Exposed leucines and isoleucines are easy to cover with other greasy side chains, but on this target they lie among acids and lysines. How do you bury the hydrocarbon without stranding a charge? Our target is a polymerase beta nucleotidyltransferase domain-containing protein from Candidatus Berkelbacteria, and our binder is a nanobody. Every structure and binding effect here is inferred by computation, and none is observed in an experiment.

The target: MNLSQIKKKVIPILKSRQIAKAAIFGSYADRSSNKQSDIDILIDFGKNKHKKSLLDLIGLEQELTDATQTKVDLITYGSIYPPLKETIAKQQKTIL

The starting nanobody: QVQLQESGGGLVQPGGSLRLSCAASGFTLSDYDTGWFRQAPGKEREFVAASGGSGSSANYADSVKGRFTISTDNAKNTVYLQMNSLNSGDTAVYYCAAAREDEYWLHKRNYKIYWGQGTQVTVSS

Modelled complex:
Amino acid sequence: MNLSQIKKKVIPILKSRQIAKAAIFGSYADRSSNKQSDIDILIDFGKNKHKKSLLDLIGLEQELTDATQTKVDLITYGSIYPPLKETIAKQQKTIL
Amino acid sequence: QVQLQESGGGLVQPGGSLRLSCAASGFTLSDYDTGWFRQAPGKEREFVAASGGSGSSANYADSVKGRFTISTDNAKNTVYLQMNSLNSGDTAVYYCAAAREDEYWLHKRNYKIYWGQGTQVTVSS
């Protein structure tokens, strides 16, 4: 599954959940992915942040995994491990 | 030992109501984000409702908005789901869940989640 195919499956779901912005990073962003690679996605709830809990994140991750038939790992921009922030910022491909 | 135990499921007629309870033992429920998921036969488990541990905003799946209400009683260490105006689409096993952040790990959030055993809700046709 390439980046275009991932976007096609993922973007409608993100919009239905009122996600403000999103990006793909990791092996799908740098084109090093294989059939075993996880899809790494950054999301931001934006102005809806205070209305969302970890269960919303877990439910969304599960829905995206089902839709892509590939394990999706969701993180928020505030959850990025600080030493990796610069690397991810240079690598990420905005999708929403 | 950490446990979540659901109760209150059963058979109900369309338009009826049920109240599910989920009692936590081995941990303090108010330290966790709590909520409900459900799984209908042959379908993936889906989000139903969430409350943010501190009793702030509740959030609901579109299919249940206005009909279901999540609430908590911290003195009883229990979360509830009031289900009104039930229809056949609500037939499922309902699971209680509790989650909190544990620590950051590389580019991924590390979180701890507990699931209950599930309680069956059947809306007769």

Numbering runs sequentially along each chain, without an antibody scheme. At the outset, the binder's framework residues Phe37 and Phe47 cover Leu55 on a target helix, while CDR3 extends from the target's Leu54 and Ile58 to its Phe25 and Asp73. Each mutant is compared with the reference, the best design so far, and all mutations are in the binder.

## Mutant 1

We change Asp33 to Val, Arg100 to Met, Tyr104 to Phe and His107 to Ala, which is predicted to be harmful. No reliable complex emerges. Valine cannot reproduce Asp33's hydrogen bond to the backbone of target Leu54, nor can alanine match His107's reach toward target Phe25 and Leu84. Either loss could matter.

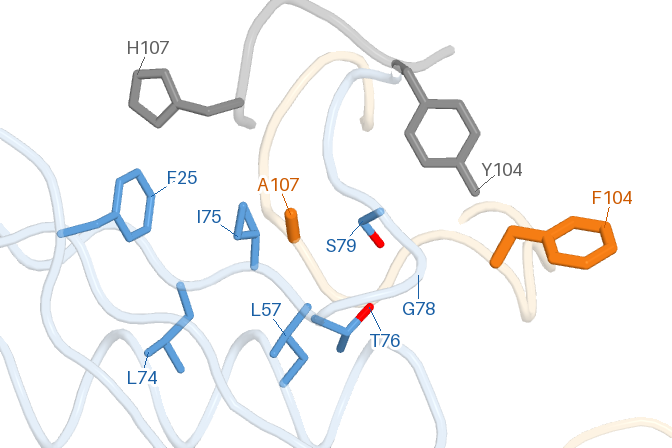
His107 to Ala and Tyr104 to Phe are overlaid near target Phe25, Ile75 and Ser79, with old side chains gray, new ones orange and target residues blue. Each close-up shows one of several predicted models, with close polar atoms joined by dashes; the discussion ignores those that don't recur across predictions.

## Mutant 2

Thr34 to Asn, Ala99 to Pro, Arg100 to Tyr and Arg109 to Ile are expected to reduce affinity sharply. The placement becomes uncertain. Of these residues, only Ala99 sits firmly against the target, at Leu54, and proline may distort the base of CDR3 there.

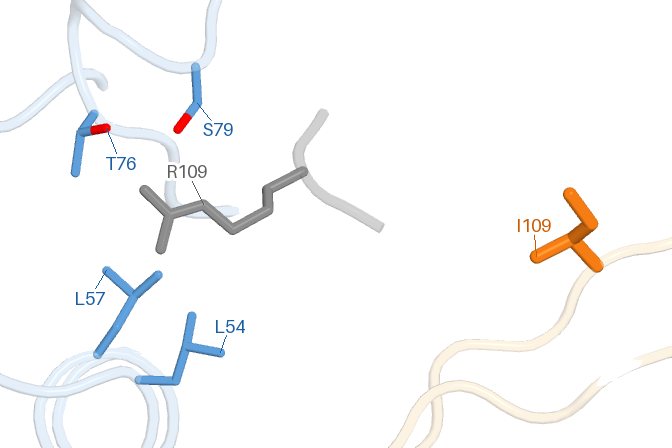
Arg109 to Ile is overlaid near target Thr76 and Ser79.

## Mutant 3

With Asp33 to Tyr and Glu101 to Met, the nanobody is much less likely to bind, by the model. Both acids lie beside target Leu54, so greasier replacements might seem attractive. Yet no dependable pose results, perhaps because Asp33's backbone hydrogen bond needs a short acceptor.

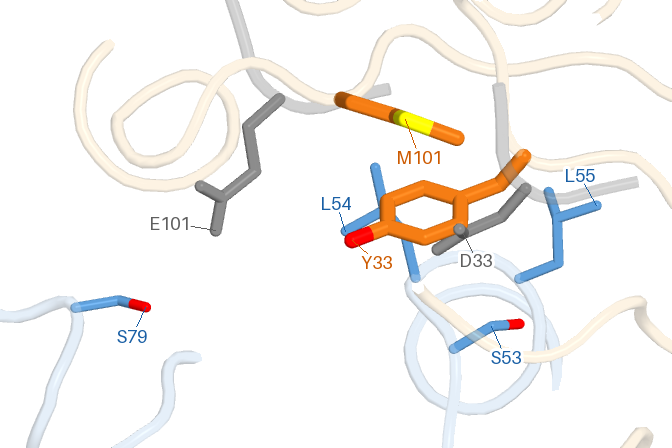
Asp33 to Tyr and Glu101 to Met appear with target Ser53, Leu54 and Leu55.

## Mutant 4

Asp33 to Glu, Gly35 to Lys, Ala97 to Ser and Tyr104 to Arg are expected to hurt badly. The binder's position is unresolved. Gly35 and Ala97 both face target Leu55 in the reference, and a long charged chain and a hydroxyl are plausibly poor neighbours for that leucine.

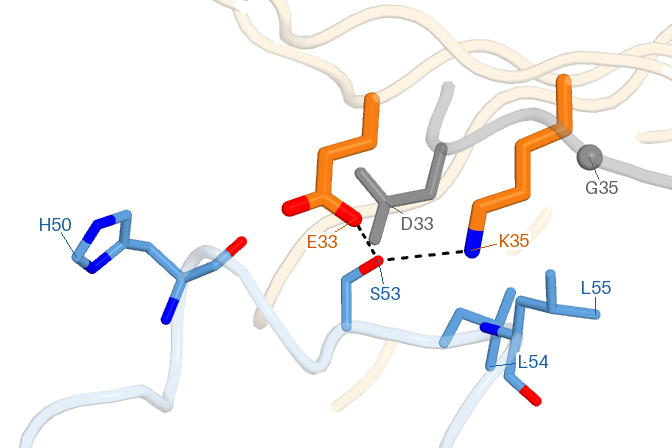
Asp33 to Glu and Gly35 to Lys are shown near target Ser53, Leu54 and Leu55.

## Mutant 5

Gly35 to Ala with Ile113 to Trp is predicted to be very harmful. Both add bulk against the target helix, near Leu55 and Ile58 respectively, and the model cannot seat the binder convincingly. Crowding is a reasonable guess, at either position.

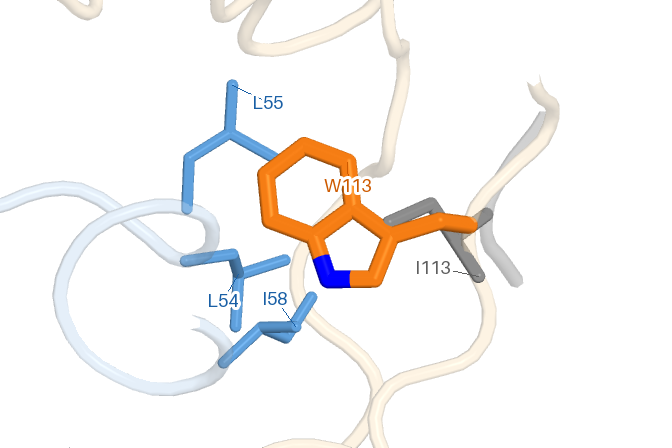
Ile113 to Trp is overlaid beside target Leu54, Leu55 and Ile58.

## Mutant 6

Asp33 to His, Ala50 to Asn, Ala99 to Phe and Leu106 to Val make binding far less likely, by the model. No trustworthy arrangement appears. The reference's alanines rest against target Leu55 and Leu54, where larger groups may not fit, and Asp33 is replaced as well.

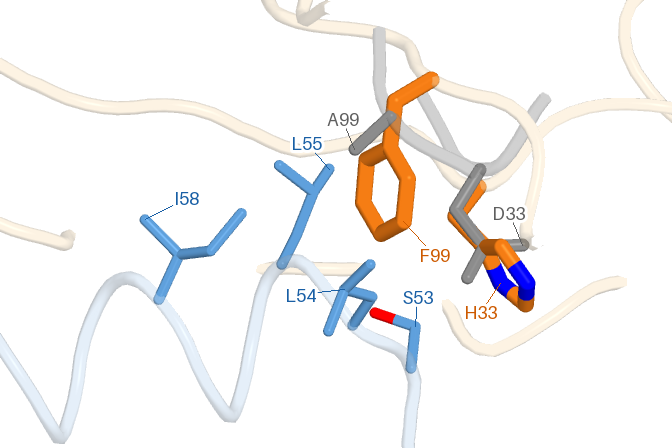
Ala99 to Phe and Asp33 to His appear near target Ser53, Leu54 and Leu55.

## Mutant 7

Ser57 to Glu and Tyr104 to Glu are predicted to be harmless, with no clear benefit. Glu57 lies more closely against target Lys51, while Glu104 gives up a faint touch on target Ser79. The binder's Lys108 gains a salt bridge to target Asp40, but its His107 leaves target Phe25. These shifts may cancel, and we keep the reference.

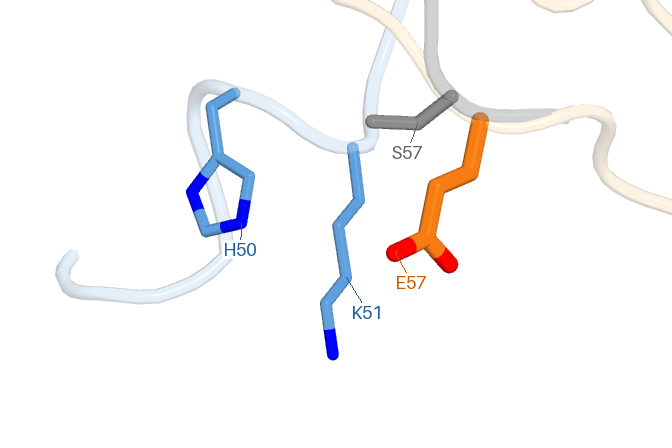
Ser57 to Glu is shown beside target His50 and Lys51.

## Mutant 8

Gly52 to Ser and His107 to Tyr are expected to enhance affinity. Position 52, in CDR2, has no stable contact before or after. Where histidine met target Phe25 and Leu84, Tyr107 lies against Phe25, Ile75 and Ile88, hydrogen-bonds to Asp40 and Asp73, and pairs its backbone with that of Tyr81. The binder's Tyr104 also reaches target Pro82, and its Arg109 bonds backbone to backbone with target Ser79.

A ring tipped with a hydroxyl seems well suited to a greasy patch bordered by acids, although we never see either mutation alone. Both enter the reference.

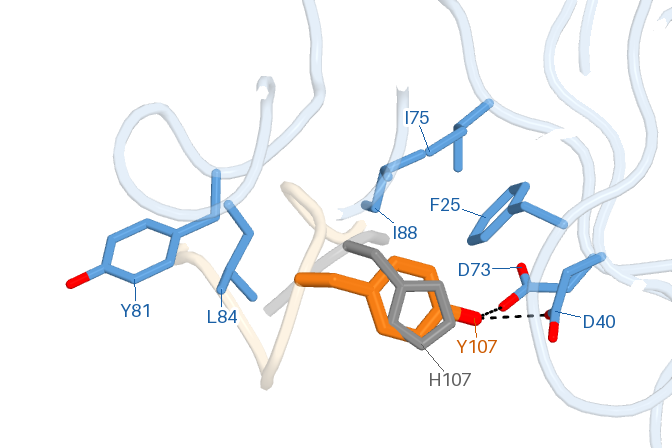
His107 to Tyr is shown among target Phe25, Asp40, Asp73, Ile75 and Tyr81.

## Mutant 9

Ala50 to Gly, Glu101 to Asp, Arg109 to Tyr and Tyr111 to His are expected to hurt severely. Shortening positions 50 and 101 may thin the cover over target Leu55 and Leu54, but without a credible pose we cannot locate the cause.

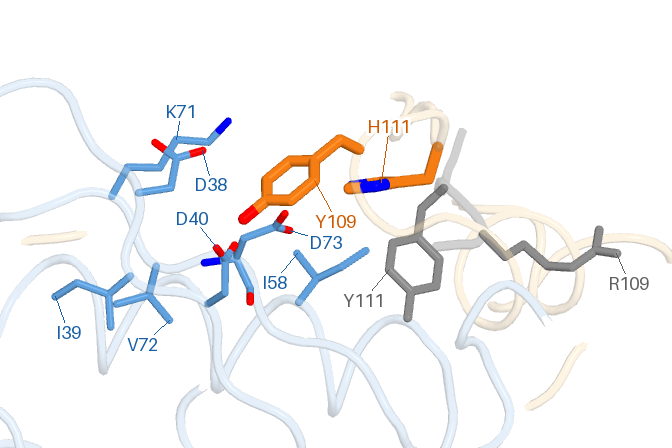
Arg109 to Tyr and Tyr111 to His are overlaid near target Asp40, Ile58 and Asp73.

## Mutant 10

Tyr104 to Gly and Tyr107 to Ile are expected to reduce affinity. Glycine abandons target Tyr81 and Pro82, though the binder's Trp105 steps in. Ile107 settles against target Leu84 and loses the tyrosine's packing and hydrogen bonds. Hydrophobicity alone seems insufficient here, with the caveat that both rings go together.

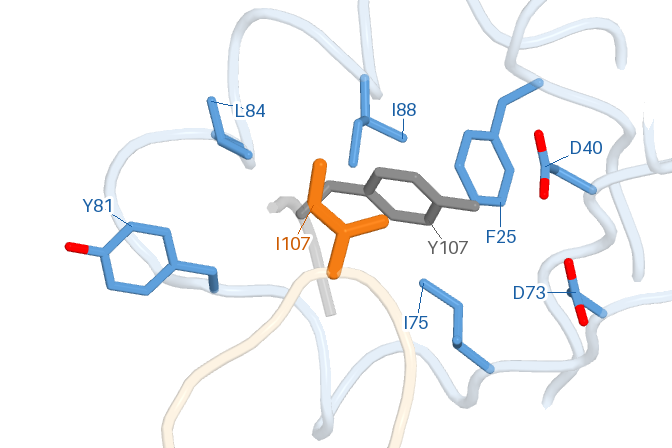
Tyr107 to Ile appears with target Phe25, Asp40, Asp73 and Leu84.

## Mutant 11

After Ala99 to Gly and Tyr107 to Trp, the binder is less likely to bind, by the model. Tryptophan retains contact with target Phe25, Ile75 and the Tyr81 backbone, but presses against Asp40 and Asp73 without hydrogen-bonding to them. Gly99 merely grazes target Leu54 and Leu55. Unsatisfied acids and looser packing could both contribute.

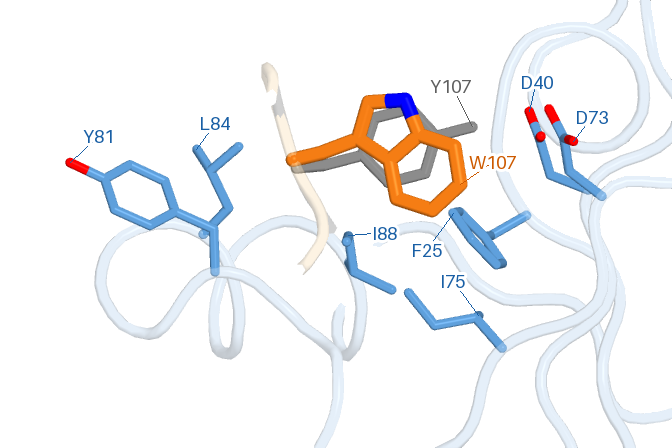
Tyr107 to Trp is shown among target Phe25, Asp40, Asp73 and Ile75.

## Mutant 12

Ser57 to Lys, Ala58 to Thr, Tyr111 to Arg and Ile113 to Val are predicted to be helpful. Tyr111 only brushes target Leu54 in the reference, whereas Arg111 forms a salt bridge with target Glu61. Val113 still covers target Ile58. In CDR2, Lys57 adds contact with target His50, and Thr58 just reaches target Lys51.

Some packing on target Leu55 and the backbone bond to target Ser79 disappear. The new charge pair may help offset that, but the gain belongs to the whole set, which becomes our reference.

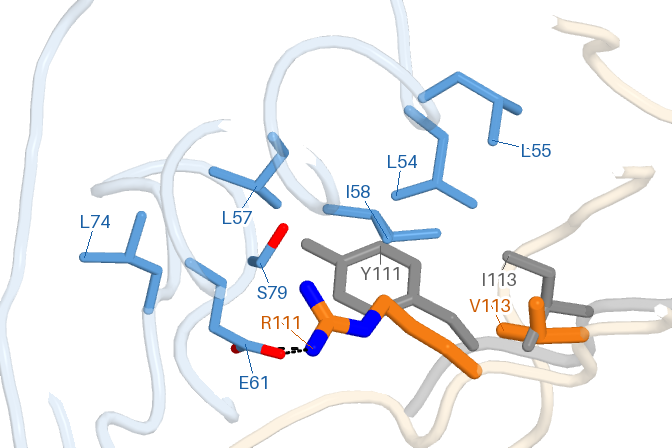
Tyr111 to Arg and Ile113 to Val appear with target Leu57, Ile58 and Glu61.

## Mutant 13

Asn59 to His, Ala99 to Tyr, Arg100 to Leu and Arg109 to Tyr are predicted to do substantial harm. The complex is poorly defined. Histidine may not preserve Asn59's hydrogen bond to target Asp56, and a ring at 99 may crowd target Leu54.

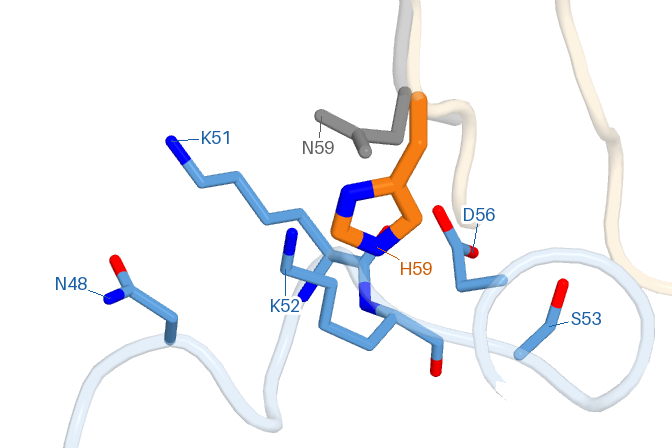
Asn59 to His is overlaid near target Lys52, Ser53 and Asp56.

## Mutant 14

Asp33 to Phe, Lys57 to Ser, Tyr104 to Trp and Tyr107 to His are expected to reduce affinity greatly. The binder shifts, and Trp104 meets target Ser53 and Leu54 instead of Tyr81 and Pro82. Phe33 lacks the bond to the target's Leu54 backbone, Ser57 scarcely reaches target Lys51, and His107 keeps only packing against target Tyr81. Several anchors apparently give way together.

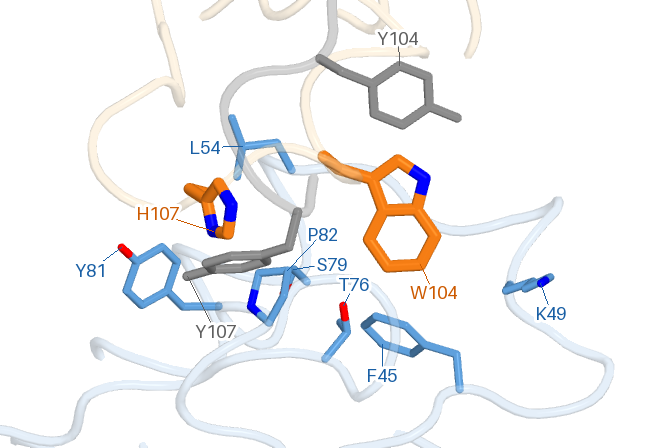
Tyr104 to Trp and Tyr107 to His appear near target Leu54, Tyr81 and Pro82, with the old binder laid onto the new pose.

## Mutant 15

Asp33 to Lys and Tyr104 to Leu leave the nanobody much less likely to bind, by the model. No convincing pose survives. Lysine cannot accept a backbone hydrogen bond from target Leu54, and leucine offers no flat ring to target Tyr81 and Pro82. Either could explain it.

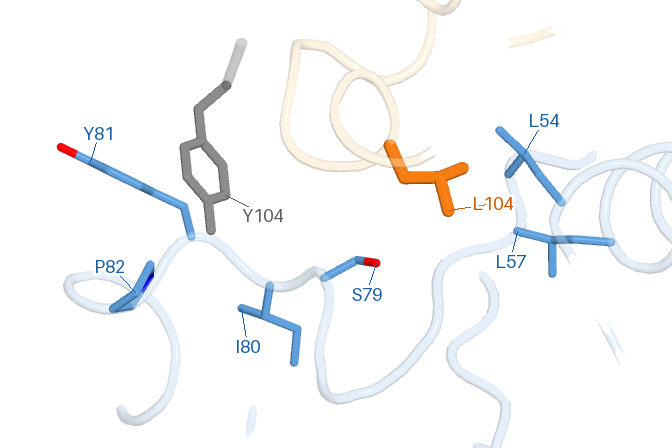
Tyr104 to Leu is overlaid near target Ser79, Tyr81 and Pro82.

## Mutant 16

Ser52 to Phe and Leu106 to Arg are expected to help. Where serine only skims target Ser53, Phe52 spreads across target Lys51, Lys52 and Ser53. Lysine's long hydrocarbon stem can make a good surface for a ring. Arg106, like the leucine, stays at the fringe of target Tyr81 and Leu84.

The binder's Lys57 trades its packing for a hydrogen bond to the backbone of target His50, and the contacts of Ala97 with target Leu55 and Arg109 with target Ser79 return. Their separate effects are unknown, and both mutations join the reference.

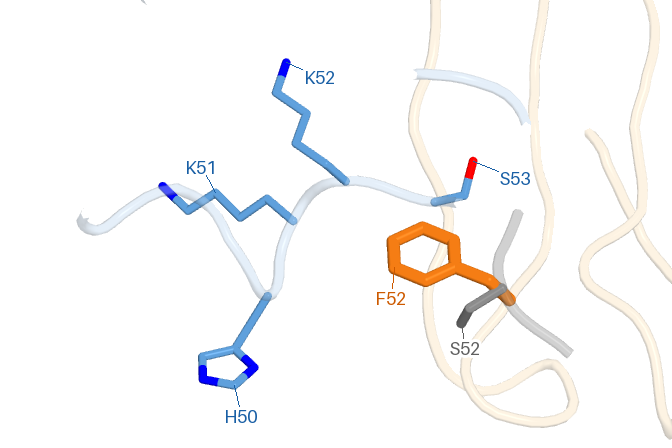
Ser52 to Phe is shown beside target Lys51, Lys52 and Ser53.

## Mutant 17

Phe52 to Asn, Lys57 to Ser, Tyr104 to Trp and Val113 to Ala are predicted to be strongly harmful. The model finds no secure placement. Shorter side chains probably withdraw from the target's His50 to Ser53 stretch and from its Ile58, while tryptophan may fit poorly at target Pro82.

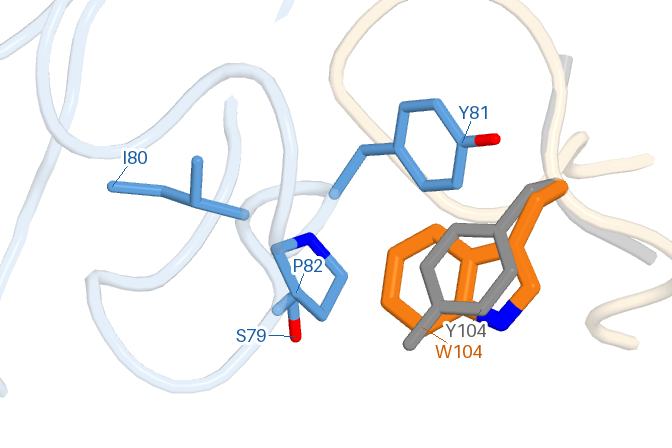
Tyr104 to Trp appears with target Ser79, Tyr81 and Pro82.

## Mutant 18

Gly35 to Val with Arg111 to Tyr is expected to hurt considerably. Tyrosine cannot replace Arg111's salt bridge to target Glu61, but earlier references dock with Tyr111 and this mutant has no clear pose. That raises the suspicion that valine crowds target Leu55.

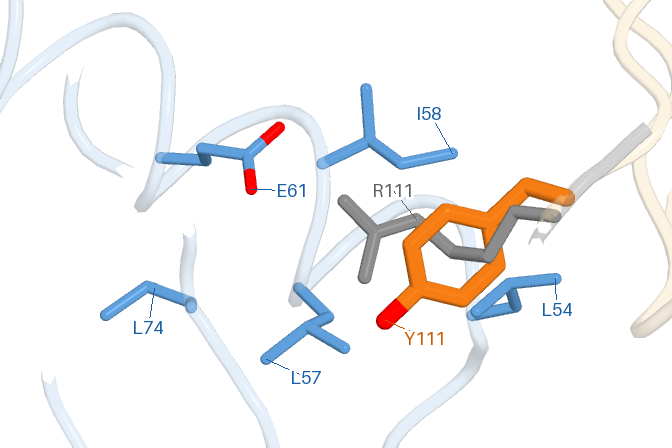
Arg111 to Tyr is shown near target Leu57, Glu61 and Leu74.

## Mutant 19

Asn59 to Tyr, Arg100 to Tyr, Lys108 to Val and Arg109 to Thr are expected to weaken affinity markedly. The docking is unreliable. Valine cannot sustain Lys108's salt bridge to target Asp73, and tyrosine may be too long for Asn59's bond to target Asp56.

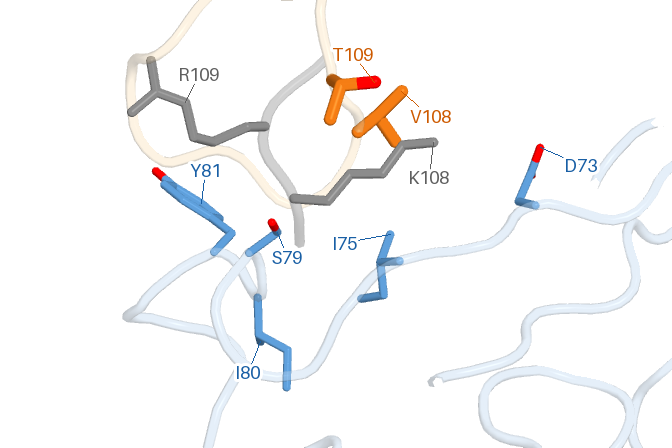
Lys108 to Val and Arg109 to Thr are overlaid near target Asp73, Ile75 and Ser79.

## The overall picture

The best design is mutant 16, which also carries the mutations of mutants 8 and 12. It is predicted to bind far better than the start, with moderate confidence in its interface.

Its sequence: QVQLQESGGGLVQPGGSLRLSCAASGFTLSDYDTGWFRQAPGKEREFVAASFGSGSKTNYADSVKGRFTISTDNAKNTVYLQMNSLNSGDTAVYYCAAAREDEYWRYKRNRKVYWGQGTQVTVSS

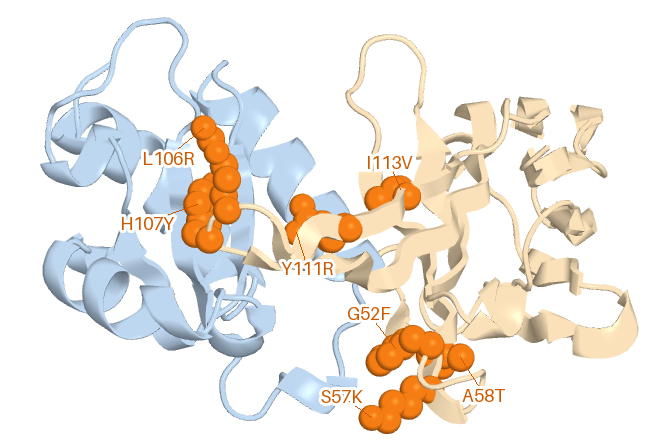
The final complex shows the target in pale blue, the binder in pale orange and side chains that differ from the start as orange spheres.

So what does this target want? Over its Leu54, Leu55 and Ile58, the predictions favor a close hydrophobic fit: the binder's framework Phe37, Phe47 and Trp115, with small residues at 35, 50, 97 and 99 and a modest branched one at 113. They favor tyrosine at 107, covering target Phe25 and Ile75 while bonding to Asp40 and Asp73, and phenylalanine at 52 along the target's lysines. Tyr104, against target Pro82, looks less essential.

Around that core, they favor matched polar partners: Asp33 for the target's Leu54 backbone, Lys57 for its His50 backbone, Asn59 for its Asp56, Lys108 for its Asp73 and Arg111 for its Glu61. They disfavor replacing Asp33, enlarging Gly35, swapping Ala99 or giving up Tyr107's hydroxyl. Since mutations always come in groups, each of these preferences remains an inference.